The target is a glutaredoxin from Bacillaceae.

Target sequence: MKEVVLYSRPGCKLCEEVKQLIELFDAHVLEVNIEDNPDLLEKYILEIPVVDISGETLDYRSIDYFQLEKRLQ

Starting nanobody, numbered sequentially like the target: QVQLVESGGGLVQAGGSLRLSCAASGFLPGVDLMAWFRRAPGKEREFVAAIELDDGIQFYTDSVKGRFTISRDHAKNTVSLQMNSLRPEDTAVYYCATYNYIDRKTYWGQGTRVTVSA

Predicted starting complex, target first:
Amino acid sequence: MKEVVLYSRPGCKLCEEVKQLIELFDAHVLEVNIEDNPDLLEKYILEIPVVDISGETLDYRSIDYFQLEKRLQ
Amino acid sequence: QVQLVESGGGLVQAGGSLRLSCAASGFLPGVDLMAWFRRAPGKEREFVAAIELDDGIQFYTDSVKGRFTISRDHAKNTVSLQMNSLRPEDTAVYYCATYNYIDRKTYWGQGTRVTVSA
């Protein structure tokens, strides 16, 4: 079972869609709210949703079912 | 496509105030957040403030909290940054930015210069 870190914020509709996609796989989701950390907010406010799977990051430009399937099987 | 145009920059003495505006046009349905970034001479761009357009939730970098206020103006597609208690360290080119989650692209304005003299 792989671990997925999801950088998100409340009210981000695409972040919620990505969370639901990850939940189709047998994976453990660690959701990180970027609003709680100024460094994360600066880094990710225009990039979320961002997922980190085993040190590889994907952002909203590339995340879809097939990219997640390839990494989470 | 989204176009962003900043205005309101200028020269002000330390302790003074300025109000920046950002007007957005083009394909707006996928735009749900507007942000301000700034770039000081010789530095990389840094986040200043953002506002969610649907519910008005605001975010600020620590160095501007209590001094800067981001808001949506009367026109829904205009966002403002009220900058109070300005310091020389606030001197920068200020950029309005957003992303459109439908076309999955980030958009930046050309910037407006703010100079704070001692």

All structures and binding outcomes here come from computation, and none has been measured.

Q: How does the starting design respond to A35F+Y99V, in CDR1 and CDR3?

A: The pair is predicted to diminish binding. The binder's Ala35 originally grazes target Leu46, while its Tyr99 rests against target Leu46 and Tyr60 and hydrogen-bonds to the Ile48 backbone. The variant cannot be placed reliably on the target, and neither mutation can be singled out. The starting sequence remains the working design.

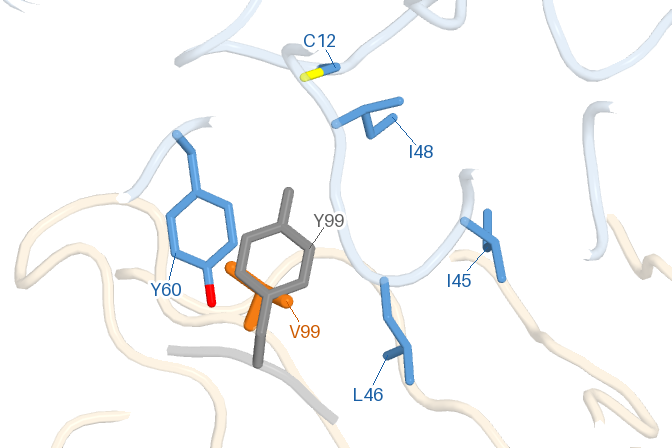
Y99V is shown near target Ile45, Leu46, Ile48 and Tyr60, with the old side chain gray, the new one orange and target residues blue. These views use one predicted model apiece and draw its polar contacts as dashes; the text counts only contacts that most of the models share.

Q: What does D55S do in CDR2?

A: Predicted binding stays about the same. Neither aspartate nor serine keeps a consistent contact with the target, which may be why removing the charge matters so little. The mutation is not kept.

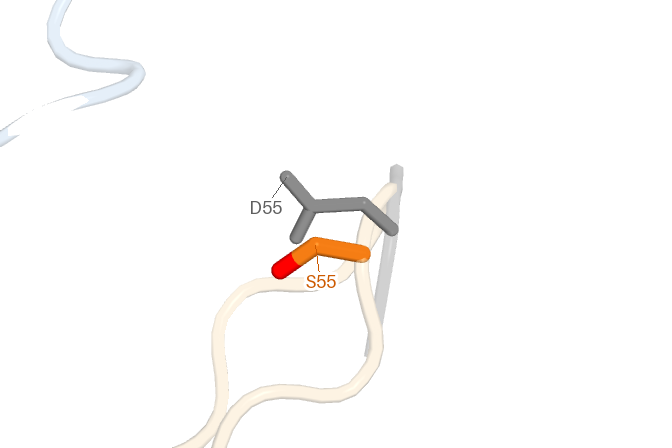
D55S is shown with no target residue near enough to draw.

Q: What happens with two phenylalanines in CDR3, Y99F+T106F?

A: Together they are predicted to diminish binding greatly. Both mutations remove a hydroxyl from a binder residue that forms hydrogen bonds: Tyr99 with the target's Ile48 backbone, and Thr106 with its Tyr60 and Arg61. No dependable complex emerges, and this trial alone cannot divide the blame. The pair is dropped.

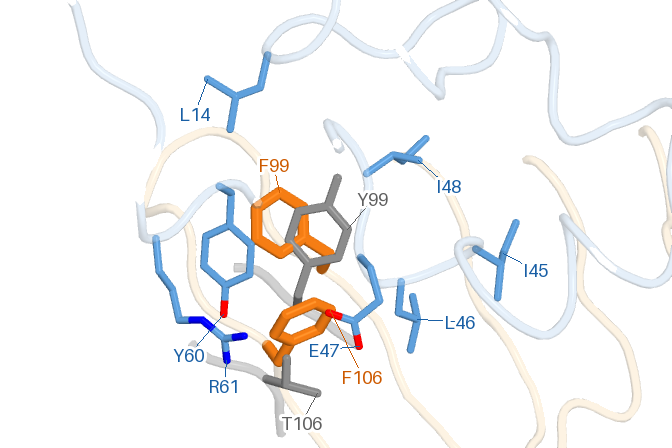
Y99F+T106F appears among target Leu46, Ile48, Tyr60 and Arg61.

Q: Does a larger aromatic ring in CDR3, Y101W, make a difference?

A: It leaves predicted binding essentially unchanged. The binder's Tyr101 only brushes target Leu14, whereas tryptophan lies against target Lys13. An added contact need not bring a net benefit, and the working design keeps tyrosine.

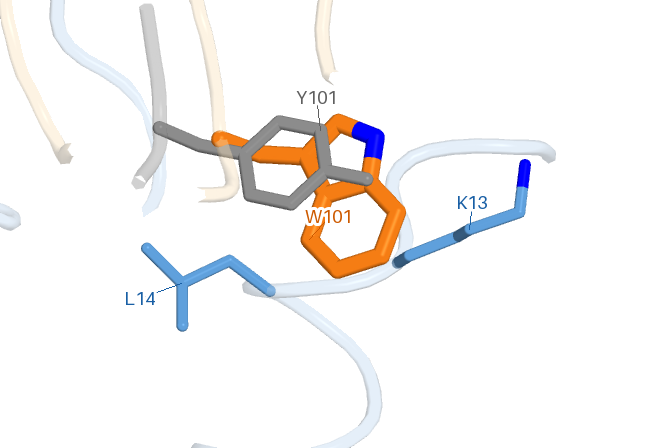
Y101W is drawn beside target Lys13 and Leu14.

Q: How does Y99F fare on its own?

A: Binding is predicted to hold roughly steady. The binder's Phe99 stays against target Tyr60, exchanges target Leu46 for Leu14, and cannot hydrogen-bond to the Ile48 backbone. The bond from binder Thr106 to target Arg61 also disappears. The tyrosine hydroxyl thus seems dispensable, which points to T106F, alone or in combination, as the trouble in Y99F+T106F. The working design is unchanged.

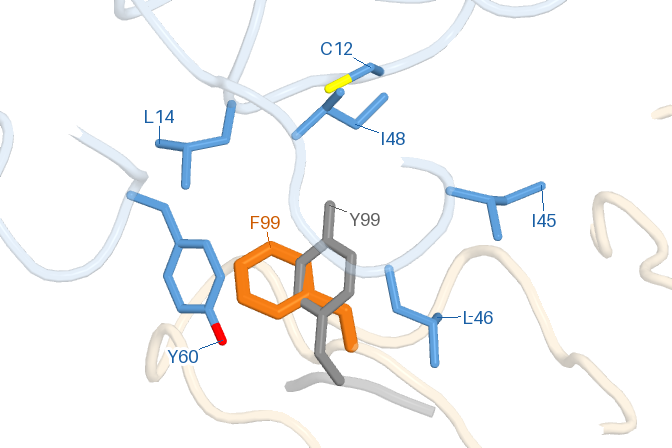
Y99F is shown with target Leu14, Leu46, Ile48 and Tyr60.

Q: What comes of T106Y, which puts a hydroxyl on a much larger CDR3 side chain?

A: This mutation is predicted to diminish binding. The binder's Thr106 hydrogen-bonds to target Tyr60 and Arg61, and tyrosine may be too long to do the same. The variant's placement is too uncertain to confirm that explanation. Threonine stays.

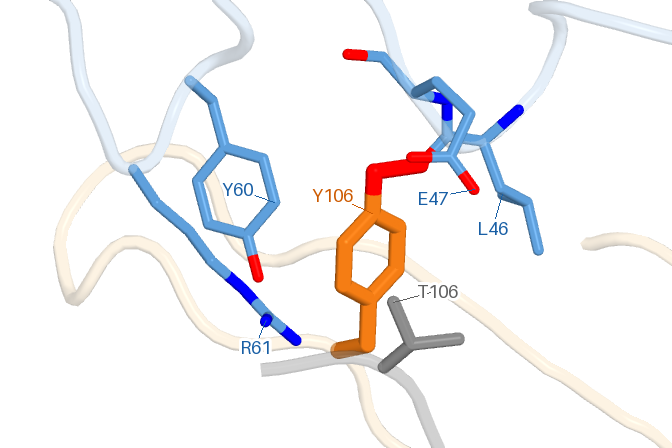
T106Y appears near target Leu46, Glu47, Tyr60 and Arg61.

Q: What is the effect of F59R+R104V, spanning CDR2 and CDR3?

A: Diminished binding is predicted. In the working design, Phe59 lies against target Glu35 and Leu41, while Arg104 leans on target Tyr60 and hydrogen-bonds to the backbone of Tyr60 and Ile63. The mutations replace an aromatic face with a charge, and a long hydrogen-bond donor with a short nonpolar branch. Either could be costly, but the variant yields no trustworthy arrangement to inspect. Neither is kept.

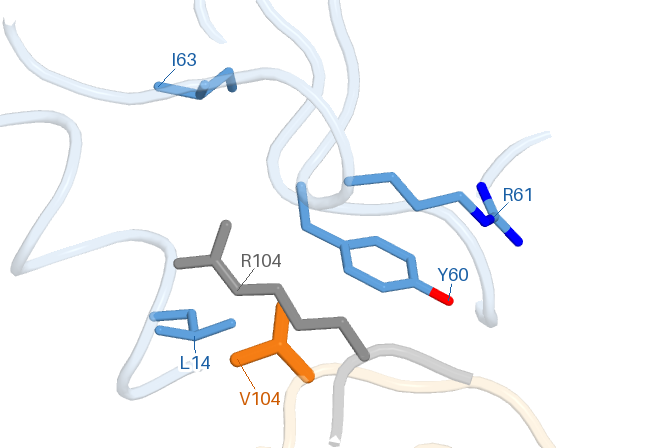
R104V is drawn with target Leu14, Tyr60, Arg61 and Ile63.

Q: How does A97W, at the base of CDR3, turn out?

A: It is predicted to diminish binding sharply. The binder's Ala97 just reaches target Leu46, and with tryptophan there the model settles on no reliable complex. The large ring plausibly crowds the interface or the nanobody's own structure. Alanine is retained.

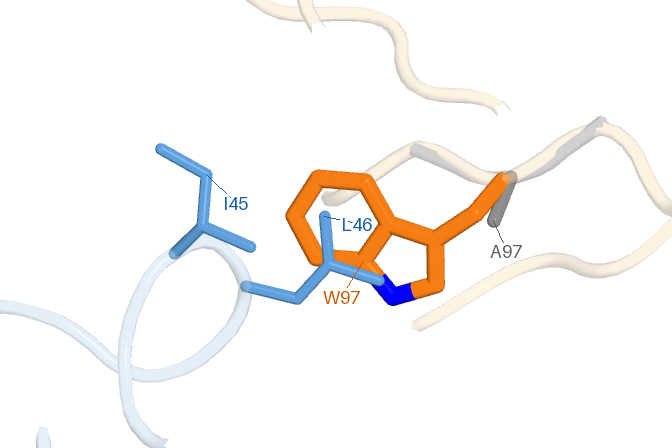
The A97W variant is laid onto the earlier design's pose, beside target Ile45 and Leu46.

Q: What follows from shortening an acidic CDR2 side chain with E52D?

A: The mutation is predicted to boost binding. The binder's Glu52 forms a salt bridge with target Arg9 but also sits near the negative charge of target Glu35. Aspartate, one methylene shorter, keeps the bridge without that close approach, probably easing repulsion. Binder Asp54 also gains a salt bridge to target Lys13. E52D enters the working design.

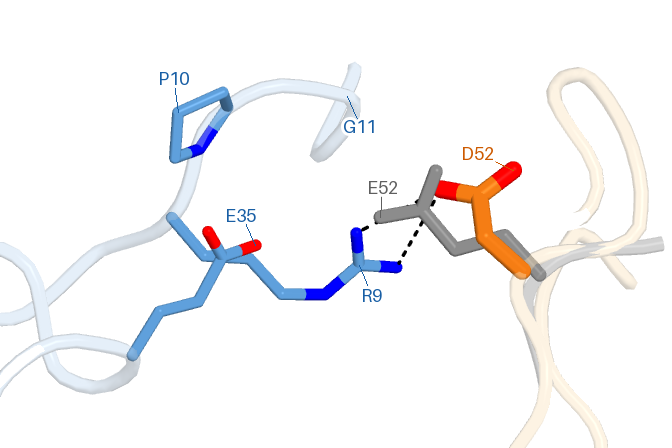
E52D is shown with target Arg9, Pro10, Gly11 and Glu35.

Q: With E52D in place, what does D55S do?

A: Again, predicted binding hardly moves. Binder position 55 has no lasting hold on the target with either side chain, although the adjacent Asp54 forms a salt bridge. The working design keeps Asp55.

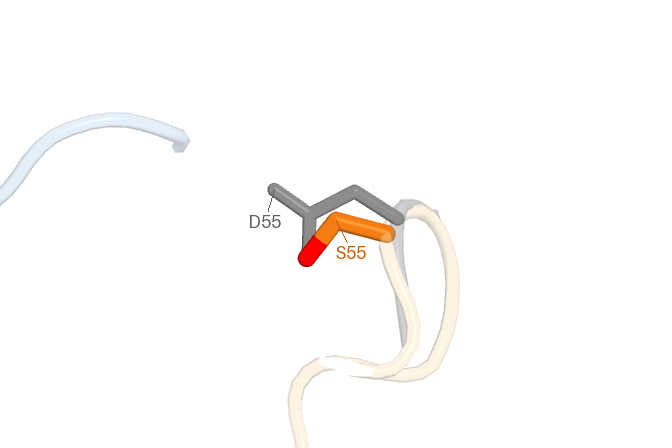
D55S appears without target residues, as none lies close enough.

Q: What happens when K105I makes a charged CDR3 residue hydrophobic?

A: Binding is predicted to diminish greatly. The binder's Lys105 only skims target Tyr60, and isoleucine makes no persistent contact. These contacts do not explain so large an effect, though a change in loop shape is possible. Lysine stays.

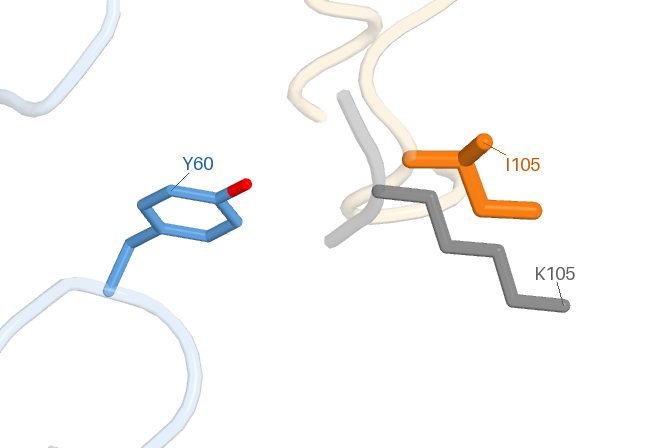
K105I is drawn next to target Tyr60.

Q: How does the design respond to R104Y in CDR3?

A: The swap is predicted to diminish binding. Tyrosine keeps contact with target Tyr60 and adds Leu14, but gives up arginine's hydrogen bonds to the target backbone at Tyr60 and Ile63. Binder Tyr99 also loses its bond to the target's Ile48 backbone. The extra packing apparently cannot repay the lost polar contacts, so the working design retains Arg104.

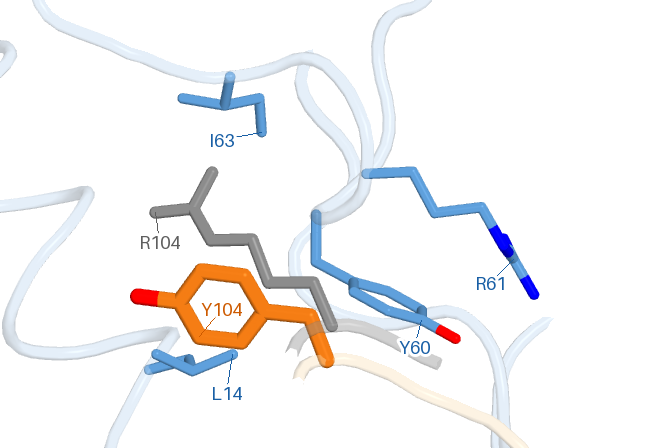
R104Y appears among target Leu14, Tyr60, Arg61 and Ile63.

Q: What results from D32I+Y99R, in CDR1 and CDR3?

A: This trial is predicted to diminish binding severely. The binder's Asp32 lightly contacts target Arg9, Gly11 and Lys13, while isoleucine finds no regular partner. Binder Arg99 still meets target Tyr60, but hydrogen-bonds to the backbone of Leu46 instead of Ile48. The bridge from binder Asp54 to target Lys13 is lost too. Both mutations make the binder more positive, which may suit the target's basic residues poorly, but their effects are not separated. Both are discarded.

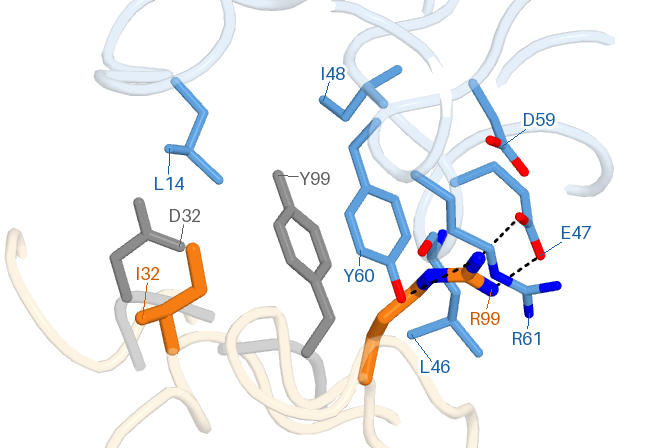
D32I+Y99R is shown with target Leu46, Ile48, Asp59, Tyr60 and Arg61.

Q: What does enlarging a small CDR2 residue with A50W do?

A: Greatly diminished binding is predicted. The binder's Ala50 makes only a glancing contact with target Ile45. Tryptophan spreads over target Arg9, Glu35, Leu41 and Ile45, and binder Asp32 gains a salt bridge to that arginine. These gains do not account for the result, although the ring may be wedged into too little space. The working design keeps alanine.

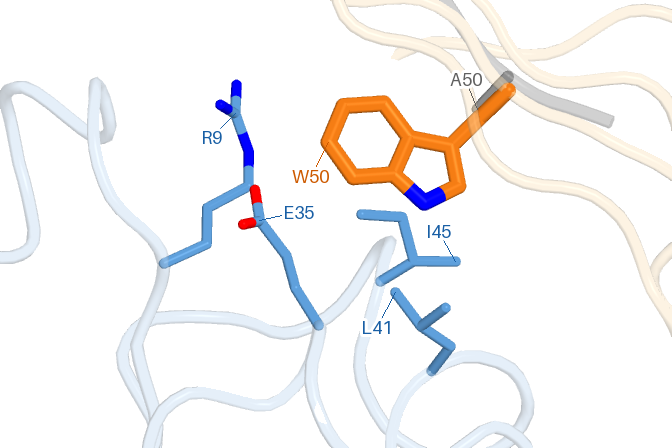
A50W is drawn against target Arg9, Glu35, Leu41 and Ile45.

Q: What does removing a CDR3 ring with Y99A do?

A: It is predicted to boost binding. Alanine still contacts target Tyr60, though tyrosine's contact with target Leu46 and bond to the Ile48 backbone are gone. Elsewhere, binder Arg104 settles against target Arg61, binder Lys105 gains a backbone hydrogen bond to target Tyr60, and binder Tyr101 loses a contact with target Lys13.

A very small side chain may let the rest of CDR3 sit better. Valine also reduced the size here, but came with A35F and so was no clean test. Y99A joins E52D in the working design.

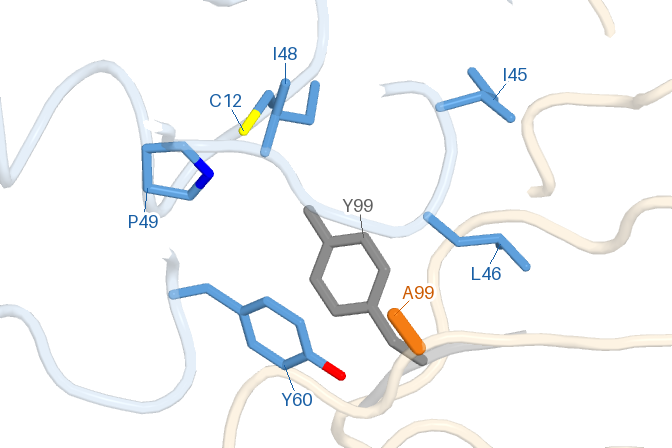
Y99A appears with target Ile45, Leu46, Ile48 and Tyr60.

Q: How does D52S, a neutral replacement in CDR2, fare?

A: Serine is predicted to diminish binding. The salt bridge from binder Asp52 to target Arg9 gives way to a faint contact. Taken with E52D, this suggests that the position benefits from a negative charge as well as a short side chain. Aspartate stays.

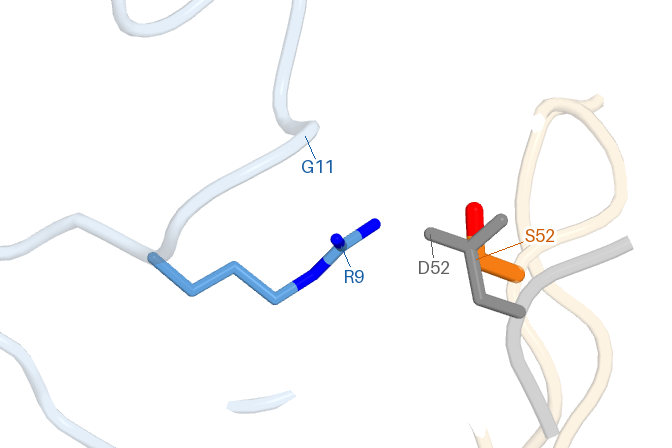
D52S is shown beside target Arg9 and Gly11.

Q: What is the outcome of D55S+T106D, which removes an acid from CDR2 and adds one to CDR3?

A: A boost in binding is predicted. Binder Asp106 preserves the backbone hydrogen bond to target Tyr60 and replaces threonine's side-chain hydrogen bonds with a salt bridge to target Arg61. Binder Ser55 merely grazes target Gly11. Elsewhere, target Arg9 gains a salt bridge from binder Asp32 and contact with binder Leu33, while binder Phe47 adds a backbone hydrogen bond to target Glu42.

Since D55S alone changed little in earlier designs, T106D is the likelier contributor, though it is not tested by itself. Both mutations are carried forward.

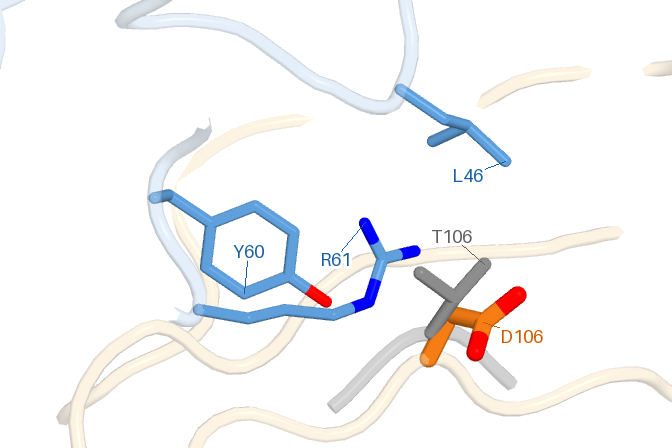
T106D is drawn with target Leu46, Tyr60 and Arg61.

Q: What happens with L33W in CDR1?

A: The mutation is predicted to diminish binding substantially. Tryptophan retains leucine's contacts with target Arg9 and Ile45 and also reaches Leu46. However, binder Phe47 loses its backbone bond to target Glu42, and binder Ala50 and Asp52 no longer nestle against target Ile45 and Arg9, respectively. The added bulk seems to disturb the surrounding fit, and leucine is kept.

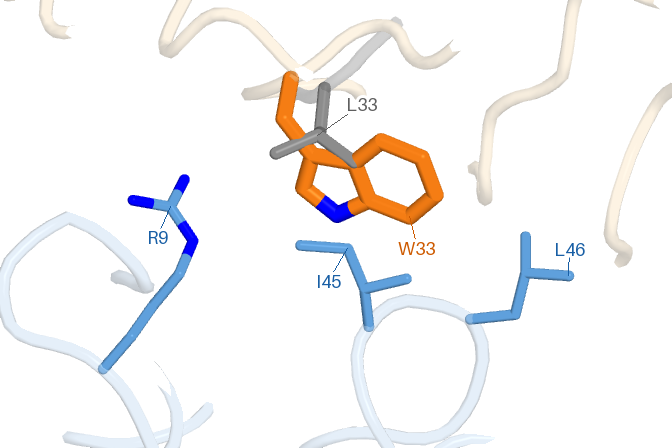
L33W appears beside target Arg9, Ile45 and Leu46.

Q: How does F59L+D106W, in CDR2 and CDR3, compare with the working design?

A: The pair is predicted to diminish binding steeply. In the working design, Phe59 covers target Arg9, Pro10, Glu35, Leu41 and Ile45, and Asp106 pairs with target Arg61. Leucine offers less surface, and tryptophan cannot form a salt bridge. The variant has no convincing modelled placement, and the two effects cannot be separated. Neither mutation is adopted.

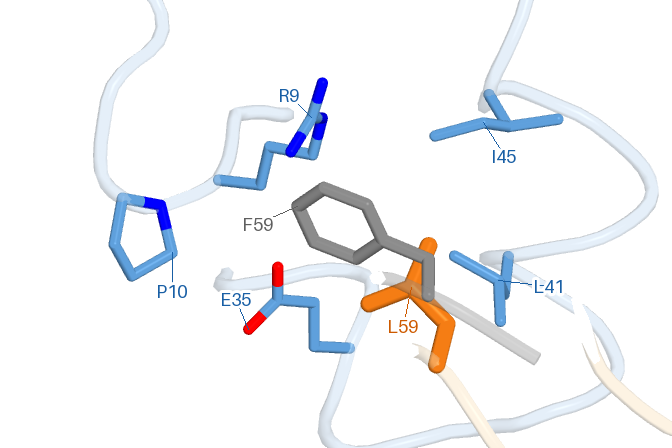
F59L is shown with target Arg9, Pro10, Glu35, Leu41 and Ile45.

The best design overall carries E52D+D55S+Y99A+T106D. Its interface is modelled with confidence, and together these mutations are predicted to boost binding greatly over the start.

Final sequence: QVQLVESGGGLVQAGGSLRLSCAASGFLPGVDLMAWFRRAPGKEREFVAAIDLDSGIQFYTDSVKGRFTISRDHAKNTVSLQMNSLRPEDTAVYYCATANYIDRKDYWGQGTRVTVSA

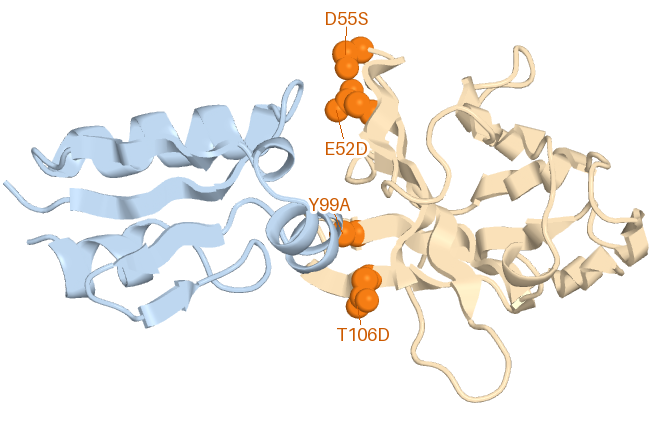
The whole final complex has the target in pale blue and the binder in pale orange, with side chains that differ from the start as orange spheres.

The predictions favor a binder that meets this target's basic residues with short acidic side chains. Binder Asp32 and Asp52 pair with target Arg9, binder Asp54 with target Lys13, and binder Asp106 with target Arg61. The evidence is cleanest at position 52, where aspartate outperforms both the longer glutamate and the neutral serine.

They also favor closely fitted nonpolar cover for the target's helical Leu41, Ile45 and Leu46. This comes from binder Leu33, Ala50 and Phe59, along with the framework's Phe37, Phe47 and Trp108, which no trial varies. In CDR3, the preferred combination is a small Ala99 against target Tyr60, an Arg104 that hydrogen-bonds to the target backbone at Arg61 and Ile63, and a retained Lys105 with its backbone bond to target Tyr60.

The predictions argue against tryptophan at binder positions 33, 50 and 97, tyrosine at 104 and isoleucine at 105. Aromatic residues at 106 also look unfavorable, though only tyrosine is tried alone. At this interface, predicted binding tends to gain from well-placed charge and room to fit rather than from added bulk.